Nanobody substitutions against an IRS-type PTB domain

The target is an IRS-type PTB domain-containing protein from sea stars (Asteroidea). The site spans strands, neighboring loops and the face of a helix, mixing hydrophobic side chains with acidic ones. The binder is a 120-residue nanobody. All structures and binding changes here are a model's predictions, not observations.

Target sequence: MGGQQSTNGTDAYKVDIFGDSMRKKFDRGELKVTATHLCFVGAKNNFEWPLGDLKRFGQGKKVFSVELLDHNDILNTREVIFRSKSAQVICEDFREKLAALEESISRPAPETAPMVEAVS

Starting nanobody: EVQLVESGGGLVQPGGSLRLSCTTSTSISIFRALGWYRQAPGKQRELVASISSSDSTNYADSMKGRFTISRDNARNTVFLEMNNLTTEDTAVYYCNASLNLARTGPKDYWGQGTQVTVSS

In silico complex, binder last:
């Protein structure tokens, strides 16, 4: 939505970020989905998560969420929730970036196992 | 596709030191874990050291105090500094990178290995 801001489709979205409770907003800021990371820059807090460190993602009407592989001590949760009017657009952007990363790294490589056939 | 290239192996006398490097074709910041494994003739591959996306390190018990894993995200390189080497450290050393994609699950990538030979 809006004008083209970044090459390769890196947009910033206004979000509220939540930890273990939707009753208490943790911070407000901007979320970006880059080719490699999910990045939040807020009024008080910044978070970066590699796309390769996320277990799952989901969306609702006005929320986009990710489940982390490890508990985040600052947010006190493994499920990070972003509230935004742009939640659907955020999820689509995330899906596209994840698919692009999958394409770049998950091509079935017939030689994925180490080559240990001949040790001299 | 993800390619890992090890360097720095070679022949060294007991008590000597080597520094192994592993350069990746992608940003190493996308990975949940980067690590070094080794395999001696007739033995199973074993973990030497690993480093997480948050720089938490883990070492096999026999390597503690002698080996150090580190990374340089700007150079897309992970290192293994090996000190006070003994003949029991003779092995092929492999770089490993792993991540979890939210849609497709865990992925592992391996280098071809670099030979380390400790011989008097």

Numbering is sequential along each chain rather than by an antibody scheme. Residues belong to the binder unless marked as the target's. At the start, CDR1 and CDR2 lie near target P50, D53 and D70, while CDR3 reaches target F57 and the helix carrying L98 to I105. Each design is compared with the parent sequence, the best one up to that point.

Design 1 is S53V+S54R, in CDR2. S53 touches target P50 and hydrogen-bonds to target D53, while S54 has no steady partner. The variant is predicted to bind about as tightly as the parent, which is kept. V53 still meets target P50, and R54 forms salt bridges with target D53 and D70. These may simply offset the lost hydrogen bond.

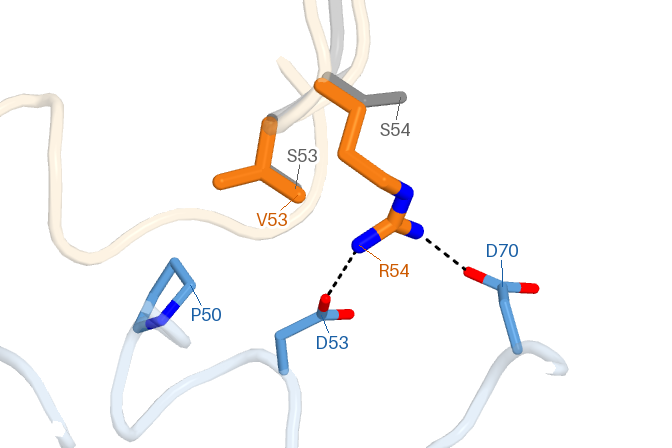
S53V+S54R beside target P50, D53 and D70, with old side chains gray, new ones orange and target residues blue. Here and below, any dashes link polar atoms that lie close in one sampled model; a bond that most other predictions lack is treated as absent in the text.

Design 2 is L101F+R103P, in CDR3. L101 lies against target L98, L101, E102 and I105; R103 meets target F57 and L98 and pairs with target E102. Predicted binding drops sharply, so the parent stays. The model cannot place the variant reliably, leaving no contacts to explain the loss.

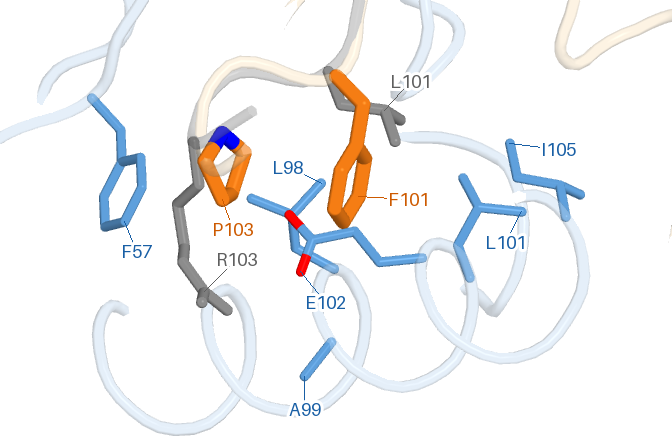
L101F+R103P overlaid on the parent's pose, near target F57, L98, L101 and E102.

Design 3 is S29G+L99P. S29, in CDR1, grazes target H37 and P50, and L99, in CDR3, rests on target G52. Against the parent, this pair likely loses heavily on binding. No dependable pose emerges. Glycine loosens a backbone and proline restricts it, so either might distort its loop.

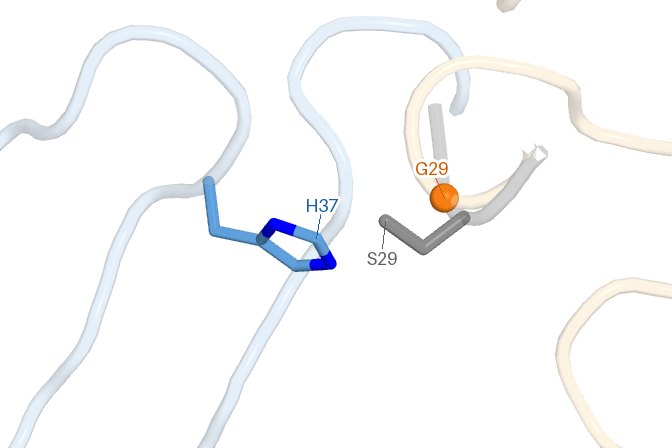
S29G overlaid on the parent's pose, near target H37.

Design 4 is L99F+N100P. Beside the contact of L99 with target G52, N100 hydrogen-bonds to the backbone of target G52 and L54 and touches target L69. The pair makes a far poorer predicted binder, with an uncertain placement. Proline can donate no hydrogen bond, which may matter here, though the phenylalanine could also be responsible.

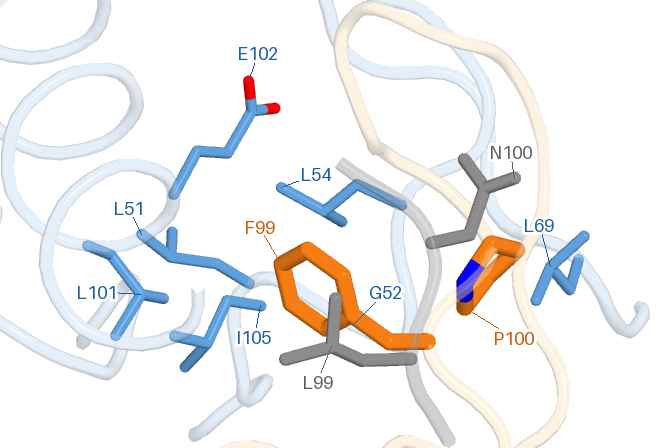
L99F+N100P near target G52, L54 and L69.

Design 5 is S27W+S29I+I30E+R103V. The CDR1 serines skim target T36, H37 and P50, I30 sits against target T36 and L101, and R103 pairs with target E102. In simulations, the variant binds far less favorably and finds no convincing pose. Putting a charge at the hydrophobic contact of I30 is one plausible cost among several.

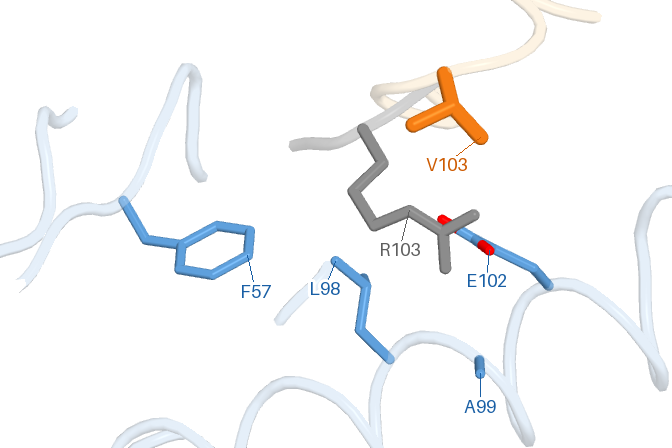
R103V overlaid on the parent's pose, near target F57, L98 and E102.

Design 6 is S53V+S54R+R103P+T104S. S53 contacts target P50 and D53, S54 is free, R103 meets target F57, L98 and E102, and T104 brushes target E102. The modelled complex is tighter, and this becomes the parent sequence.

The pose shifts. V53 covers target P50, G52 and D53, while R54 pairs with target D53 and hydrogen-bonds to the backbone of target D70 and H71. P103 rests on target L98, A99 and E102, and S104 hydrogen-bonds to that glutamate. Elsewhere, S29 gains a backbone hydrogen bond with target G52 and L101 reaches target L54 and F94, while R32 loses its salt bridges and L99 leaves target G52. Since the CDR2 pair alone tied, the gain probably needs the CDR3 changes, perhaps acting together with it.

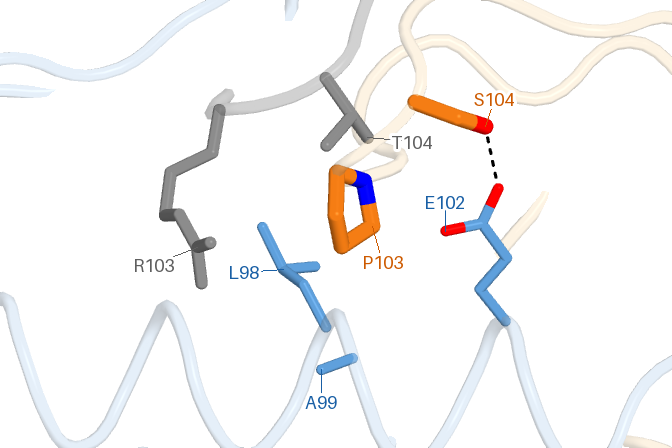
R103P+T104S near target L98, A99 and E102, with the old binder overlaid on the new pose.

Design 7 is V53E+R54K. V53 covers target P50 to D53, and R54 engages target D53, D70 and H71. Computed binding falls steeply. E53 keeps only target P50, K54 hardly reaches the aspartates, and L101 loses target F94. Glutamate is probably repelled by this acidic patch, and lysine cannot match arginine's spread of hydrogen-bond donors.

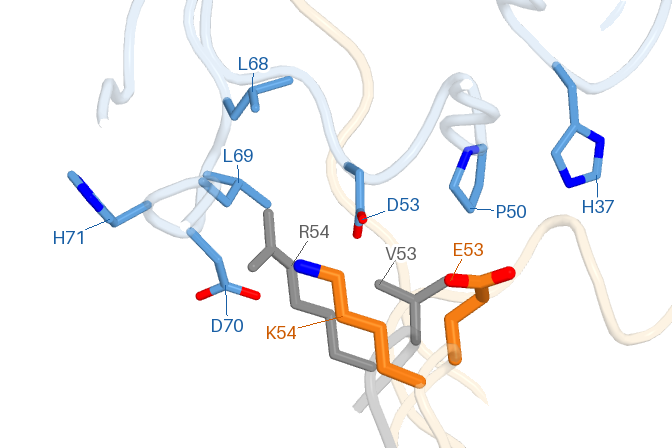
V53E+R54K near target P50, D53, D70 and H71.

Design 8 is V53N+R54Y+L101Y+S104Y. It alters the same CDR2 contacts, along with L101, nestled among target L54, F57, F94 and L98, and S104, bonded to target E102. The variant likely loses by a wide margin. Its pose is unresolved, but losing the charge of R54 or burying a hydroxyl at 101 could each hurt.

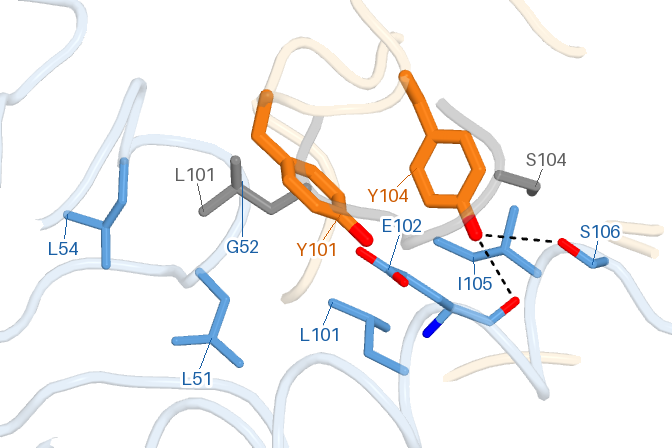
L101Y+S104Y near target L54, L101, E102 and I105.

Design 9 is F31S+L101T+P103H+S104T. F31, in CDR1, glances off target G52 and I105, L101 occupies its hydrophobic pocket, and P103 and S104 hold the target helix around E102. These changes make a much poorer predicted binder, with no trustworthy pose. Threonine may be too small and polar for the pocket, although its effect is not isolated.

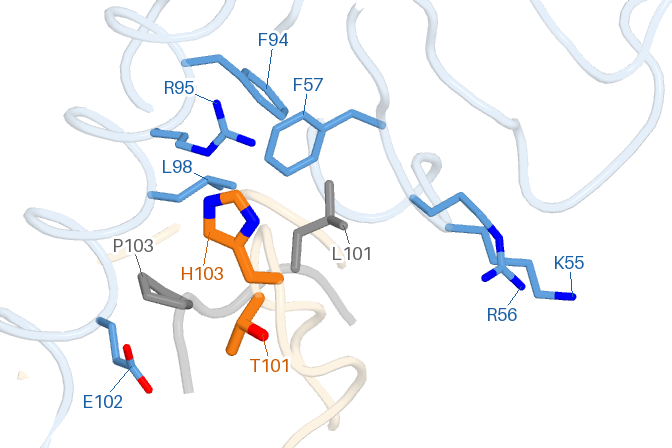
L101T+P103H overlaid on the parent's pose, near target F57, F94, L98 and E102.

Design 10 is I30F+L99R. I30 touches target T36, L101 and I105, while L99 only skims target I105. The simulated variant binds much less favorably. F30 meets target L51, L98 and L101, and R99 bonds to target E102 and the backbone of target L98. However, the pose shifts, parting P103 from target L98 and S104 from target E102. The larger side chains seem to gain contacts at the expense of the existing fit.

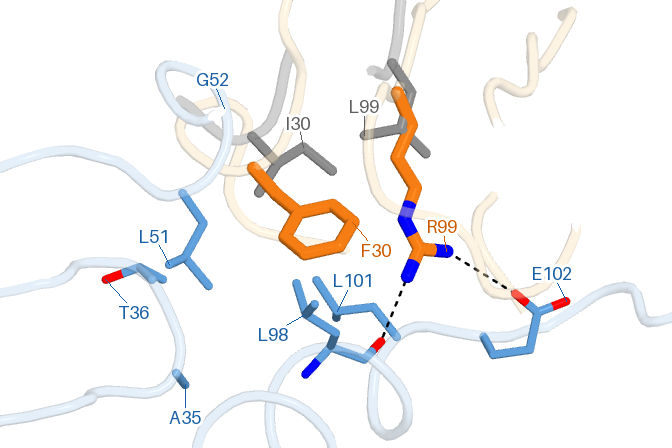
I30F+L99R near target T36, L51, L98, L101 and E102.

Design 11 is A102P+P103A. A102 touches target E102, and P103 lies on target L98, A99 and E102. The complex is predicted to be far weaker. P102 reaches target K55, R56, F57 and L98, but A103 has no lasting contact. R32 regains its salt bridges, while S29 and V53 leave target G52. Moving the proline apparently pulls the binder back toward its starting arrangement.

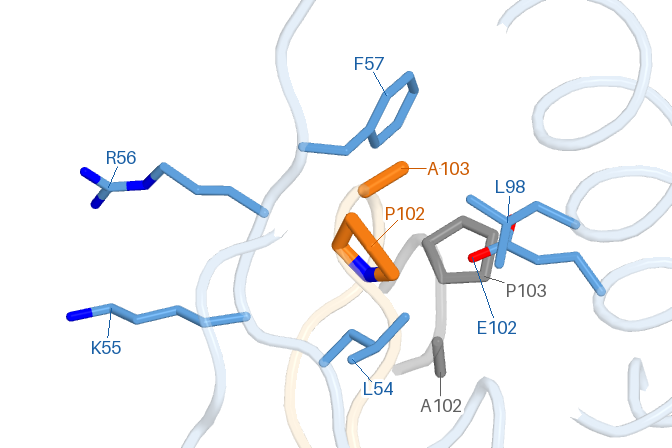
A102P+P103A near target K55, R56, F57 and L98, with the old binder overlaid on the new pose.

Design 12 is L99I+P103L. L99 makes marginal contact with target I105, and P103 sits on the target helix. Predicted binding goes down a long way. I99 meets target G52 and I105, and L103 meets target F57 and L98. Again R32 recovers its salt bridges as S29 and V53 lose target G52. This suggests that proline at 103 supports the parent's pose through loop shape as well as hydrophobic contact.

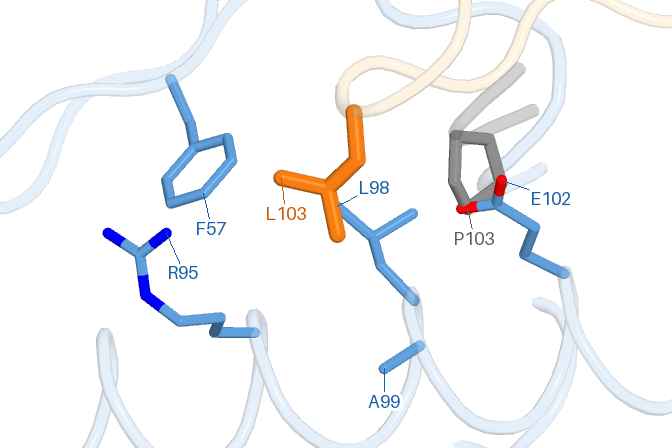
P103L near target F57, L98 and E102, with the old binder overlaid on the new pose.

Design 13 is S27Y+R32I+V53K+K107R. S27 touches target T36, R32 target L69, and V53 target P50, G52 and D53; K107, in CDR3, just reaches target E102. Against the parent, the variant likely loses badly. Without a credible pose, the cause cannot be traced.

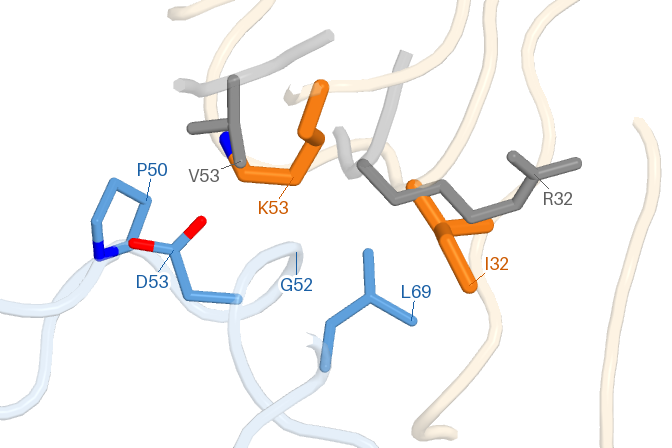
R32I+V53K near target P50, G52, D53 and L69.

Design 14 is K107R+Y109F, in CDR3. K107 grazes target E102, and Y109 leans on target I105. The pair makes a better predicted binder and becomes the parent sequence. R107 forms a salt bridge with target E102 and touches target I105, which F109 also contacts. Arginine's longer reach is a plausible reason, though removing the tyrosine hydroxyl may contribute.

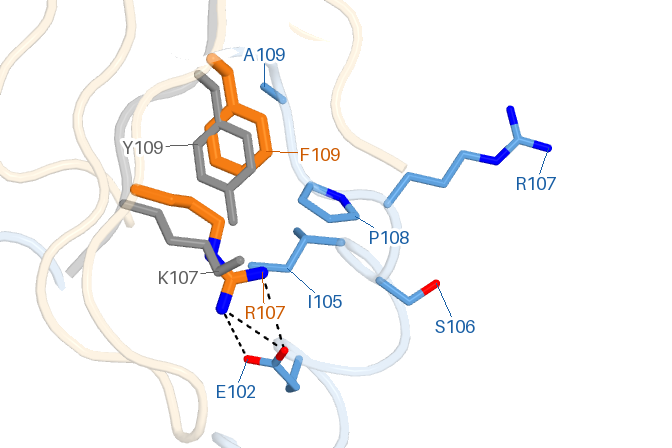
K107R+Y109F near target E102 and I105.

Design 15 is L101H+F109L. L101 sits among target L54, F94 and L98, and F109 against target I105. In simulations, the variant binds far less favorably. H101 hydrogen-bonds to the backbone of target L54 and touches target K55 and L98, but misses target F94. L109 keeps target I105, while R107 loses it as the pose shifts. A polar ring probably suits the pocket poorly, but the smaller residue at 109 may share the cost.

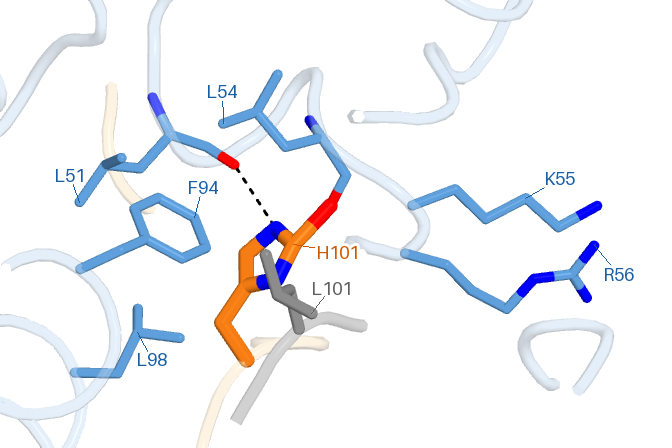
L101H near target L54, K55, F94 and L98.

Design 16 is N100L+L101F. N100 hydrogen-bonds to the backbone of target L54, and L101 contacts target L54, F94 and L98. The complex is predicted to be tighter, so both substitutions are carried forward. L100 trades the hydrogen bond for contact with target L69, and F101 spreads across target L54, K55, R56, F57, F94 and L98. Fuller hydrophobic burial seems to outweigh the departure of R107 and F109 from target I105. L101F also appeared in design 2, so its value evidently depends on the surrounding residues.

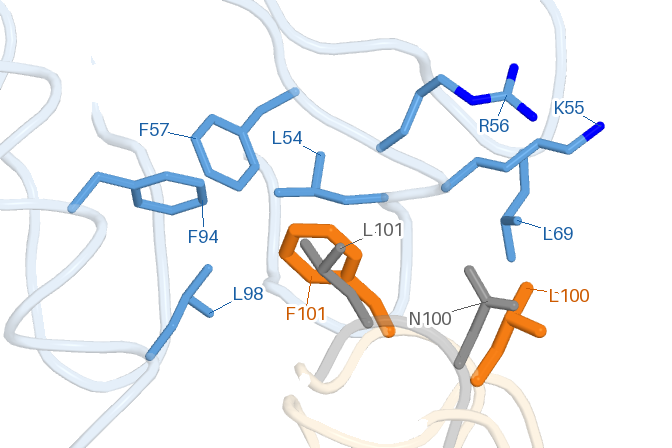
N100L+L101F near target L54, F57, L69, F94 and L98.

Design 16 is the best overall, with a confidently modelled interface and far better predicted binding than the start. It carries S53V+S54R+N100L+L101F+R103P+T104S+K107R+Y109F.

Final nanobody: EVQLVESGGGLVQPGGSLRLSCTTSTSISIFRALGWYRQAPGKQRELVASISVRDSTNYADSMKGRFTISRDNARNTVFLEMNNLTTEDTAVYYCNASLLFAPSGPRDFWGQGTQVTVSS

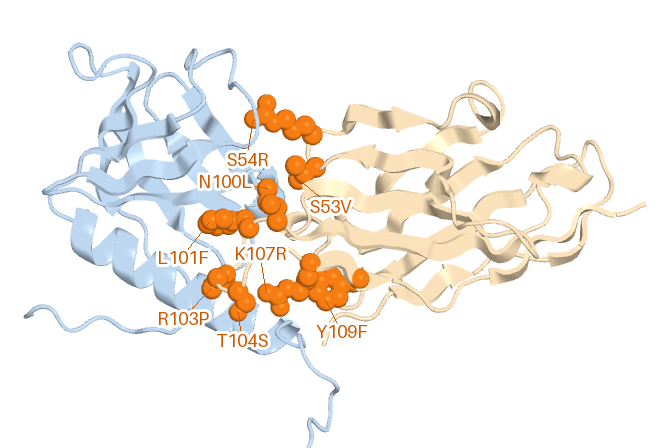
The final complex, target pale blue and binder pale orange, with side chains that differ from the start as orange spheres.

For this target, the predictions favor a hydrophobic CDR3 center: phenylalanine at 101 between the target's strand and helix, with leucine at 100 against target L69. They favor proline at 103 on the helix, with serine at 104 and arginine at 107 engaging target E102. In CDR2, they favor valine at 53 over target P50 and arginine at 54 facing target D53 and D70, while in CDR1, S29 bonds to the backbone of target G52 and I30 meets target L101. They disfavor polar residues at 101, an acid at 53, replacing I30 or L99, and removing the proline at 103 once the pose has formed around it. Because substitutions came in groups, these preferences are best read as belonging to combinations.